# A minibinder and the surface of a Shewanella YqcC-like protein

The starting design is a 79-residue minibinder that lays its second and third helices against a YqcC-like domain-containing protein from Shewanella. All structures and outcomes here are model predictions, and experiments might show something different.

Target sequence: MRTVNAREKLLALETELAKQGLLSTVAPTEQALASTTPFACDVMPFEQWLQFIFLPKMHYLIDNQMPLPTAISIAPMAEHVWAANIEYKRVIQLLTELDALLSHAP

Starting binder sequence: SDVIDNYTDPREALEAFFKELKEKHKGSPRAMRIVRTLEKMMMGLLEFYADDFTNESLMPFVRASAVFSIRFLRKYGVN

Folding the sequences together gives this model.
Amino acid sequence: MRTVNAREKLLALETELAKQGLLSTVAPTEQALASTTPFACDVMPFEQWLQFIFLPKMHYLIDNQMPLPTAISIAPMAEHVWAANIEYKRVIQLLTELDALLSHAP
Amino acid sequence: SDVIDNYTDPREALEAFFKELKEKHKGSPRAMRIVRTLEKMMMGLLEFYADDFTNESLMPFVRASAVFSIRFLRKYGVN
Repeated sequence: MRTVNAREKLLALETELAKQGLLSTVAPTEQALASTTPFACDVMPFEQWLQFIFLPKMHYLIDNQMPLPTAISIAPMAEHVWAANIEYKRVIQLLTELDALLSHAP
Repeated sequence: SDVIDNYTDPREALEAFFKELKEKHKGSPRAMRIVRTLEKMMMGLLEFYADDFTNESLMPFVRASAVFSIRFLRKYGVN
């Protein structure tokens, strides 16, 4: 139910990222993936954090029936990094909906 | 920033940092909204990473989160 809705939002987010040309075919280095900065912002663009860190972990949690985050808030970061990119409005909307979905866990 | 050094538990350190930041900015509704947004962002990321890292490995994240939060607040918290 909540996990089914979360999976649907993750897939919609991936589709929109692909549509906007934000997905990379080259993965970050292992060093970059181990970054301890928020959103790995010192070593990768925000969209690569979504593609290579956030989305794989969310799918992993769902696939393994593990608890999903209950307090995650990603949309404000998206609004910050893409303030001048009106074309990414749908991406930001999907992240806003995902934040709300995860924060309203039954 | 130095309040974080009093803690070995990342969650307690980050909570203490945001408690201090809220006190500093409680006279500014704009700054407080931004601080609360930052708190949600950073506490949520900490929860997201918690199972993947030890407390020792998460303390650099807490310090980086504090630095990020101060920079963000300076950019957007001043009218």

On binder helix 2, M41 and L45 flank the target's F39. Binder F48 rests among target F54, K57, M58 and I72, while binder E47 hydrogen-bonds to the target loop at T70 and A71. On helix 3, binder F61 covers the target loop from T36 to P38, and binder F72 and Y76 meet target H80. This design is the current lead until a step scores above it.

## Across helices 2 and 3

What happens with the binder replacements E47->K in helix 2 and F72->S in helix 3? The design scores about level with the current lead, which stays. K47 still hydrogen-bonds to target T70 but loses the bonds to the loop's backbone. S72 leaves target H80, and binder K75 moves against that histidine, perhaps compensating.

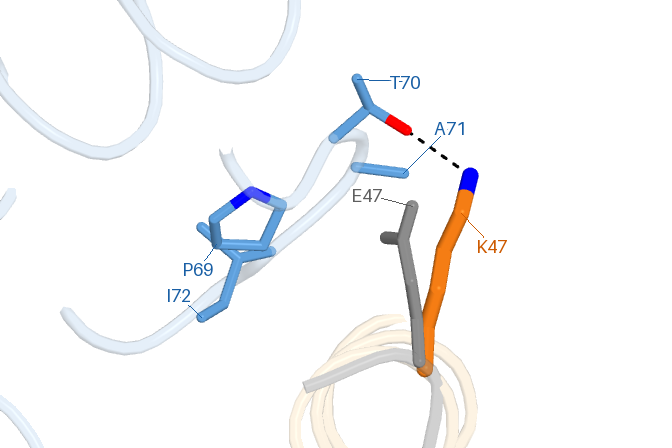
E47->K beside target P69, T70, A71 and I72, with the old side chain gray, the new one orange and target residues blue. Dashes in these pictures mark polar contacts in a single prediction; the text counts only contacts that most of the models share.

How does L45->P in helix 2 fare together with F72->I? It scores far below the current lead. L45 touches target P38, F39 and W49, whereas proline reaches only F39; I72 stays against target H80. Proline lacks the backbone NH that a helix uses, making it the likelier culprit of the two.

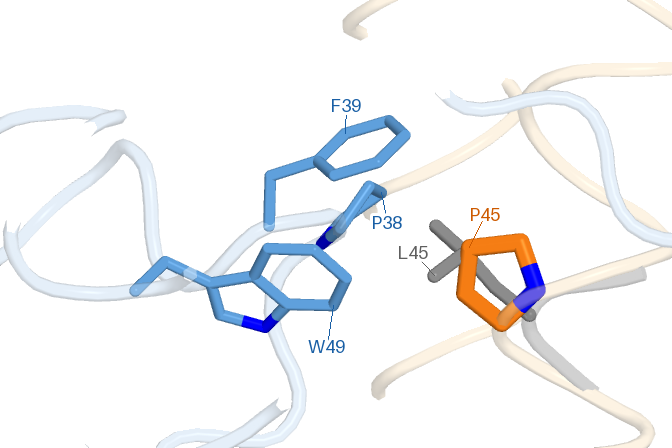
L45->P with target P38, F39 and W49.

Does A64->T in helix 3 make a difference? Hardly: it scores about the same and is not kept. Threonine retains alanine's contact with target T37 and adds a hydrogen bond to the backbone of target T36, while binder M41 loses target S73. The new bond may do little more than replace one to water.

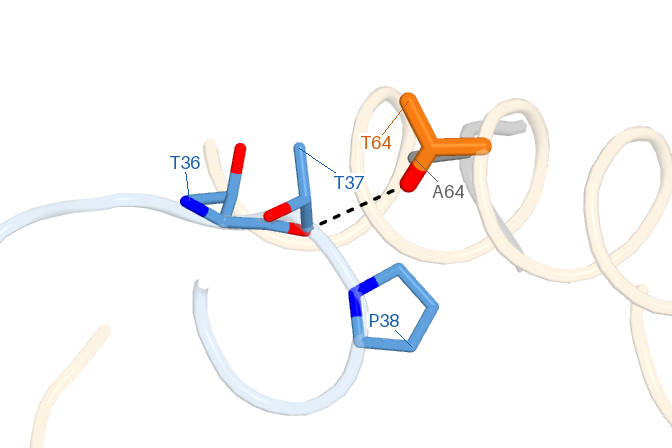
A64->T next to target T36, T37 and P38.

What about S65->D with Y76->F, both in helix 3? The pair roughly ties the current lead. Aspartate, like serine, only grazes target P38, and binder F61 loses its contact there. Without tyrosine's hydroxyl, F76 cannot hydrogen-bond to target H80 and scarcely meets it, which suggests that bond is dispensable.

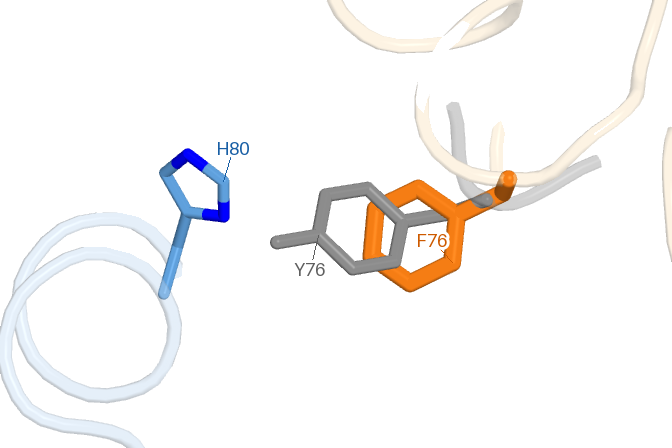
Y76->F beside target H80.

Where do the neighbouring helix 2 replacements E47->D and F48->L leave the design? It scores on a par with the current lead, still the starting design. The shorter D47 gives up the hydrogen bonds to target T70 and A71. L48 leaves target F54, M58 and I72 but keeps target K57 and reaches target W49, while binder K75 gains target H80. A smaller hydrophobic side chain at position 48 appears workable here.

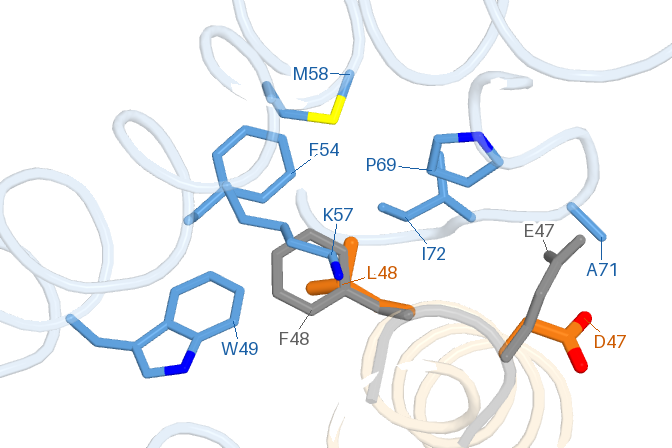
F48->L and E47->D among target W49, F54, K57, M58, A71 and I72.

## Helix 3 and the target loop around T36

What does F61->V do on its own? It scores above the starting design and becomes the current lead. Phenylalanine spans target T36, T37 and P38, whereas valine touches only T36, and binder A64 also slips away from target T37. Lost contacts do not explain the gain, though a smaller side chain may let the helix settle more easily.

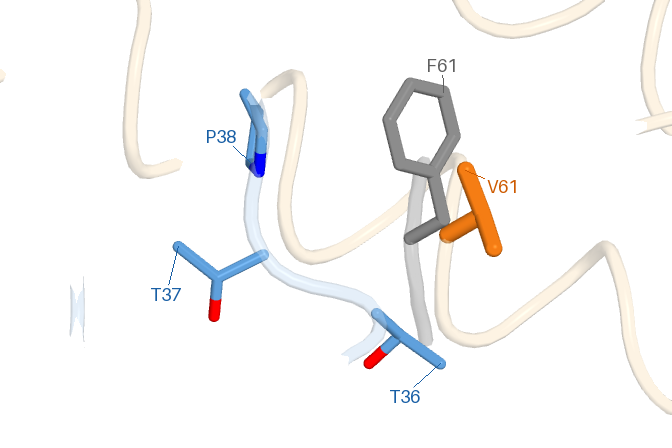
F61->V against target T36, T37 and P38.

With V61 carried forward, how does S65->Y compare, one helical turn along? The score is essentially unchanged, and serine stays. Tyrosine lies against target T37 and P38, where serine hardly reaches. Binder F48 and Y49 also gain target I53, but binder Y76 loses its hydrogen bond to target H80. Wider contact does not by itself raise predicted binding.

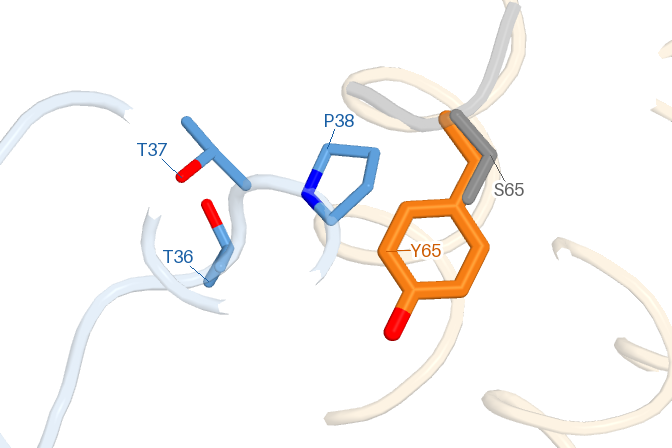
S65->Y near target T36, T37 and P38.

## Binder position 48 and the target helix around K57

What follows from F48->R in helix 2 with A64->S in helix 3? The design scores far below the current lead. No reliable bound arrangement emerges, so new contacts cannot be read. F48 occupies a largely nonpolar patch, while A64 only skims the target. A charge at position 48 is the likelier cause, although this step does not isolate it.

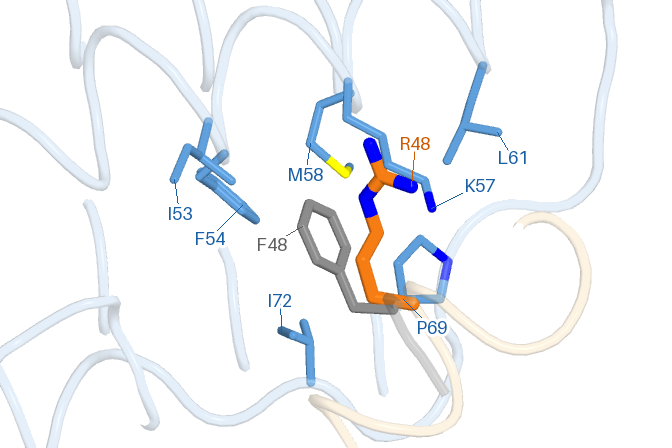
F48->R laid onto the earlier design's pose, with target I53, F54, K57, M58 and I72.

And F48->Q, with no other replacement? This too scores far below the current lead, and the binder's placement is uncertain. Here the loss belongs to position 48 alone. Glutamine is uncharged, but its polar amide is presumably a poor substitute for a ring against target F54, M58 and I72.

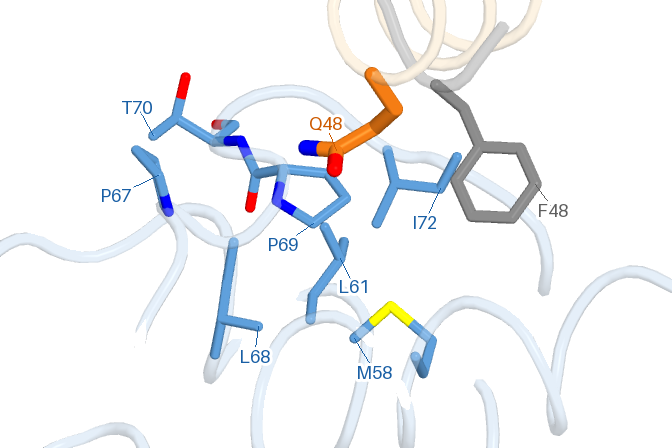
F48->Q overlaid on the earlier design's pose, near target M58, L61, P69 and I72.

How does F48->M fare when paired with E47->G? The score falls far below that of the current lead. Methionine keeps target F54, K57 and M58 and trades target I72 for L61 and P69, but the binder shifts. G47 has no stable contact, and the hydrogen bonds from binder Y49 to target W49 and from binder Y76 to target H80 disappear. Since D47 with L48 is tolerated, glycine loosening the helix is a plausible cause, though methionine may share the blame.

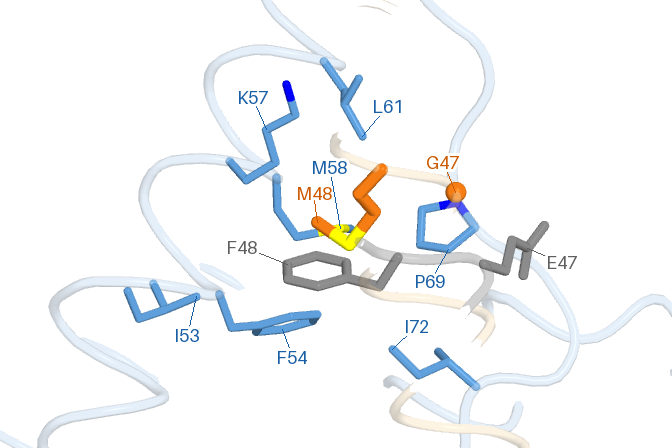
F48->M and E47->G with target F54, K57, M58, L61, P69 and I72.

## Helix 2 and the target loop around S73

What is the effect of M41->N in helix 2 together with A64->T? The pair scores far below the current lead. Methionine stretches across target F39, S73, P76 and M77; asparagine keeps only S73, to which it hydrogen-bonds. T64 again bonds to the backbone of target T36, and binder E47 loses target P69 and T70. Because A64->T is neutral in the starting design, the missing hydrophobic reach at position 41 probably matters most.

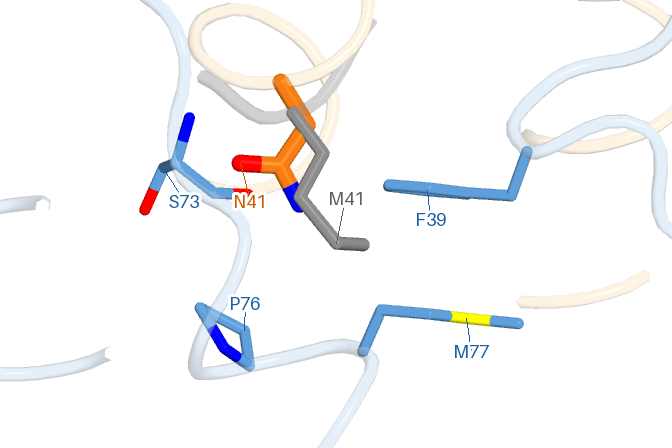
M41->N among target F39, S73, P76 and M77.

Where does G44->N in helix 2 land when combined with S65->F? It scores far below the current lead. Glycine only brushes target A71 and I72, whereas asparagine presses on both and hydrogen-bonds to target S73 and the A71 backbone. Meanwhile binder E47 loses target P69 and T70, and binder F65 meets target P38. Tyrosine is tolerated at position 65, so crowding at position 44 is the likelier explanation.

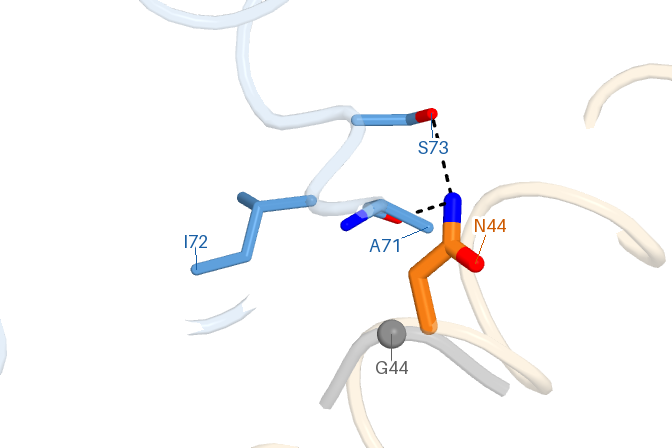
G44->N beside target A71, I72 and S73.

## The binder's connecting loop and its flanking helices

What comes of F53->W in the loop between the helices, along with P60->A in helix 3? The design scores above the current lead and takes its place, keeping both replacements. F53 has no lasting target contact, but the larger tryptophan reaches target T36. Alanine touches T36 as proline does, and binder Y76 loses its bond to target H80. Either the added reach or a more relaxed helix backbone could account for the gain.

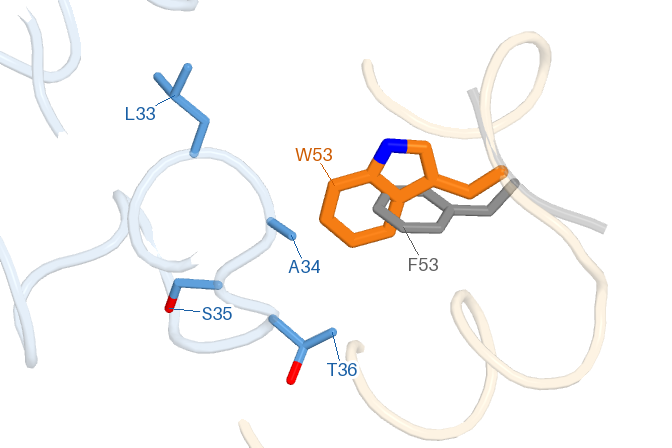
F53->W near target L33, A34, S35 and T36.

How do M41->R and F48->L behave together in helix 2? They score far below the current lead, with no dependable placement on the target. Leucine at position 48 is tolerated in an earlier step, so suspicion falls on arginine, which would bring a charge to target F39, P76 and M77. Altering both hydrophobic contacts at once may also contribute.

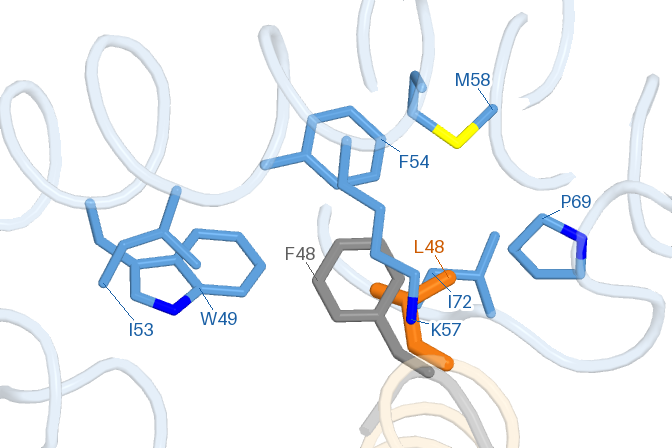
F48->L laid onto the earlier design's pose, among target W49, F54, K57, M58 and I72.

What about V61->R with A64->S in helix 3? The result is about even with the current lead, and neither is retained. Arginine keeps valine's contact with target T36 and hydrogen-bonds to the backbone of target S35. S64 stays as peripheral as alanine, while binder W53 moves from target T36 to A34. This polar edge seems able to accommodate a charge.

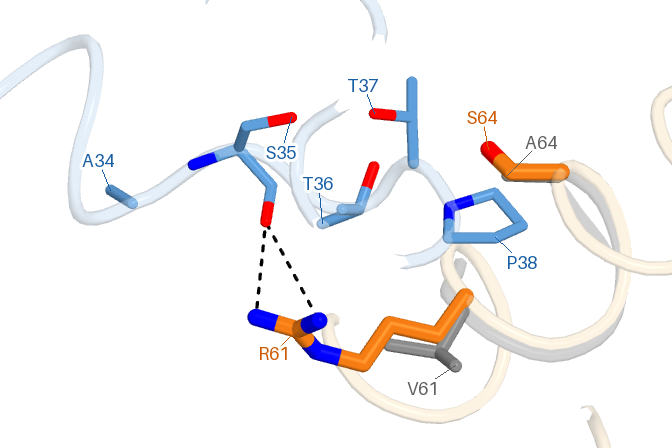
V61->R and A64->S along the target stretch from A34 to P38.

How does the design respond to E47->Q with F48->D in helix 2? It scores far below the current lead, and its bound position cannot be trusted. Aspartate is short and charged, unlike the ring that covers target F54, M58, P69 and I72. Position 47 accepts lysine and aspartate in earlier steps, so position 48 is the probable source of the loss.

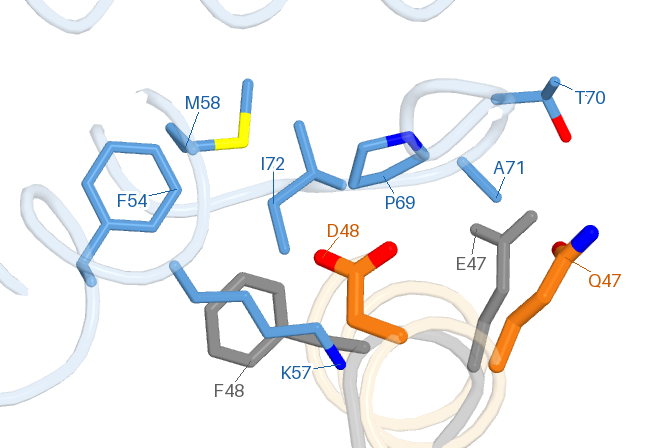
F48->D and E47->Q overlaid on the earlier design's pose, with target F54, K57, M58 and P69 to I72.

What do G44->D in helix 2 and A60->S in helix 3 bring? Together they score below the current lead. Aspartate lies against target A71, I72 and S73, and both it and binder K40 hydrogen-bond to S73. S60 keeps target T36. As with N44, binder E47 loses target P69 and T70. Its bonds are expendable in an earlier step, so their loss may be a sign of crowding rather than the cause of the drop.

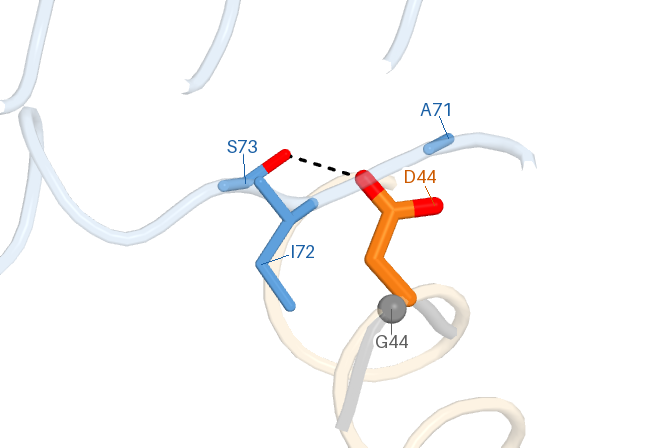
G44->D beside target A71, I72 and S73.

What happens with V61->F and Y76->K, both in helix 3? The pair scores above the current lead and is carried forward. Phenylalanine keeps target T36 and adds P38, while K76 largely gives up tyrosine's contact with target H80. Binder F48 and Y49 gain target I53, and binder W53 gains target S35. Valine scores above phenylalanine in the starting design, so this gain may come from K76 or from the ring fitting differently alongside W53 and A60.

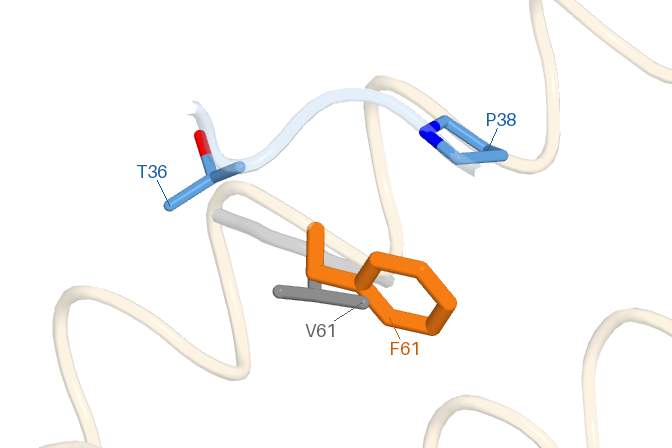
V61->F against target T36 and P38.

## The whole interface

The best design carries F53->W, P60->A and Y76->K, with position 61 back at phenylalanine. It scores far above the start, and its interface is predicted with confidence.

Final binder sequence: SDVIDNYTDPREALEAFFKELKEKHKGSPRAMRIVRTLEKMMMGLLEFYADDWTNESLMAFVRASAVFSIRFLRKKGVN

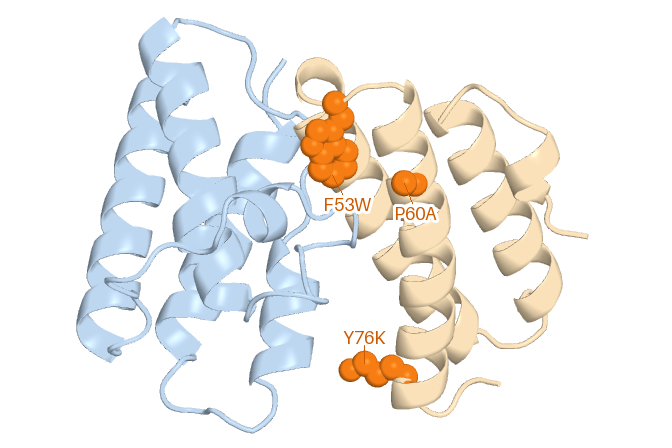
The final complex, with the target pale blue, the binder pale orange and side chains that differ from the start as orange spheres.

The predictions favor a hydrophobic face on binder helix 2: M41 against target F39, P76 and M77, L45 against target P38, F39 and W49, and F48 against target I53, F54, K57 and I72. The evidence is most direct for position 48, where glutamine alone is very costly and leucine is tolerated in one pairing. Around this face, the final model keeps binder Y49 bonded to target W49, binder D52 in a salt bridge with target K57, and binder F68 against target P38, C41 and M77, although no step varies these positions.

At the edges, the predictions favor binder W53 together with A60 near target T36 and, in that setting, F61 together with K76. Binder positions 47, 64, 65 and 72 accept some variety without a clear gain. What they suggest avoiding is a polar or charged side chain at 41 or 48, proline at 45, glycine at 47 paired with methionine at 48, and asparagine or aspartate in place of the compact G44, even where a replacement adds hydrogen bonds.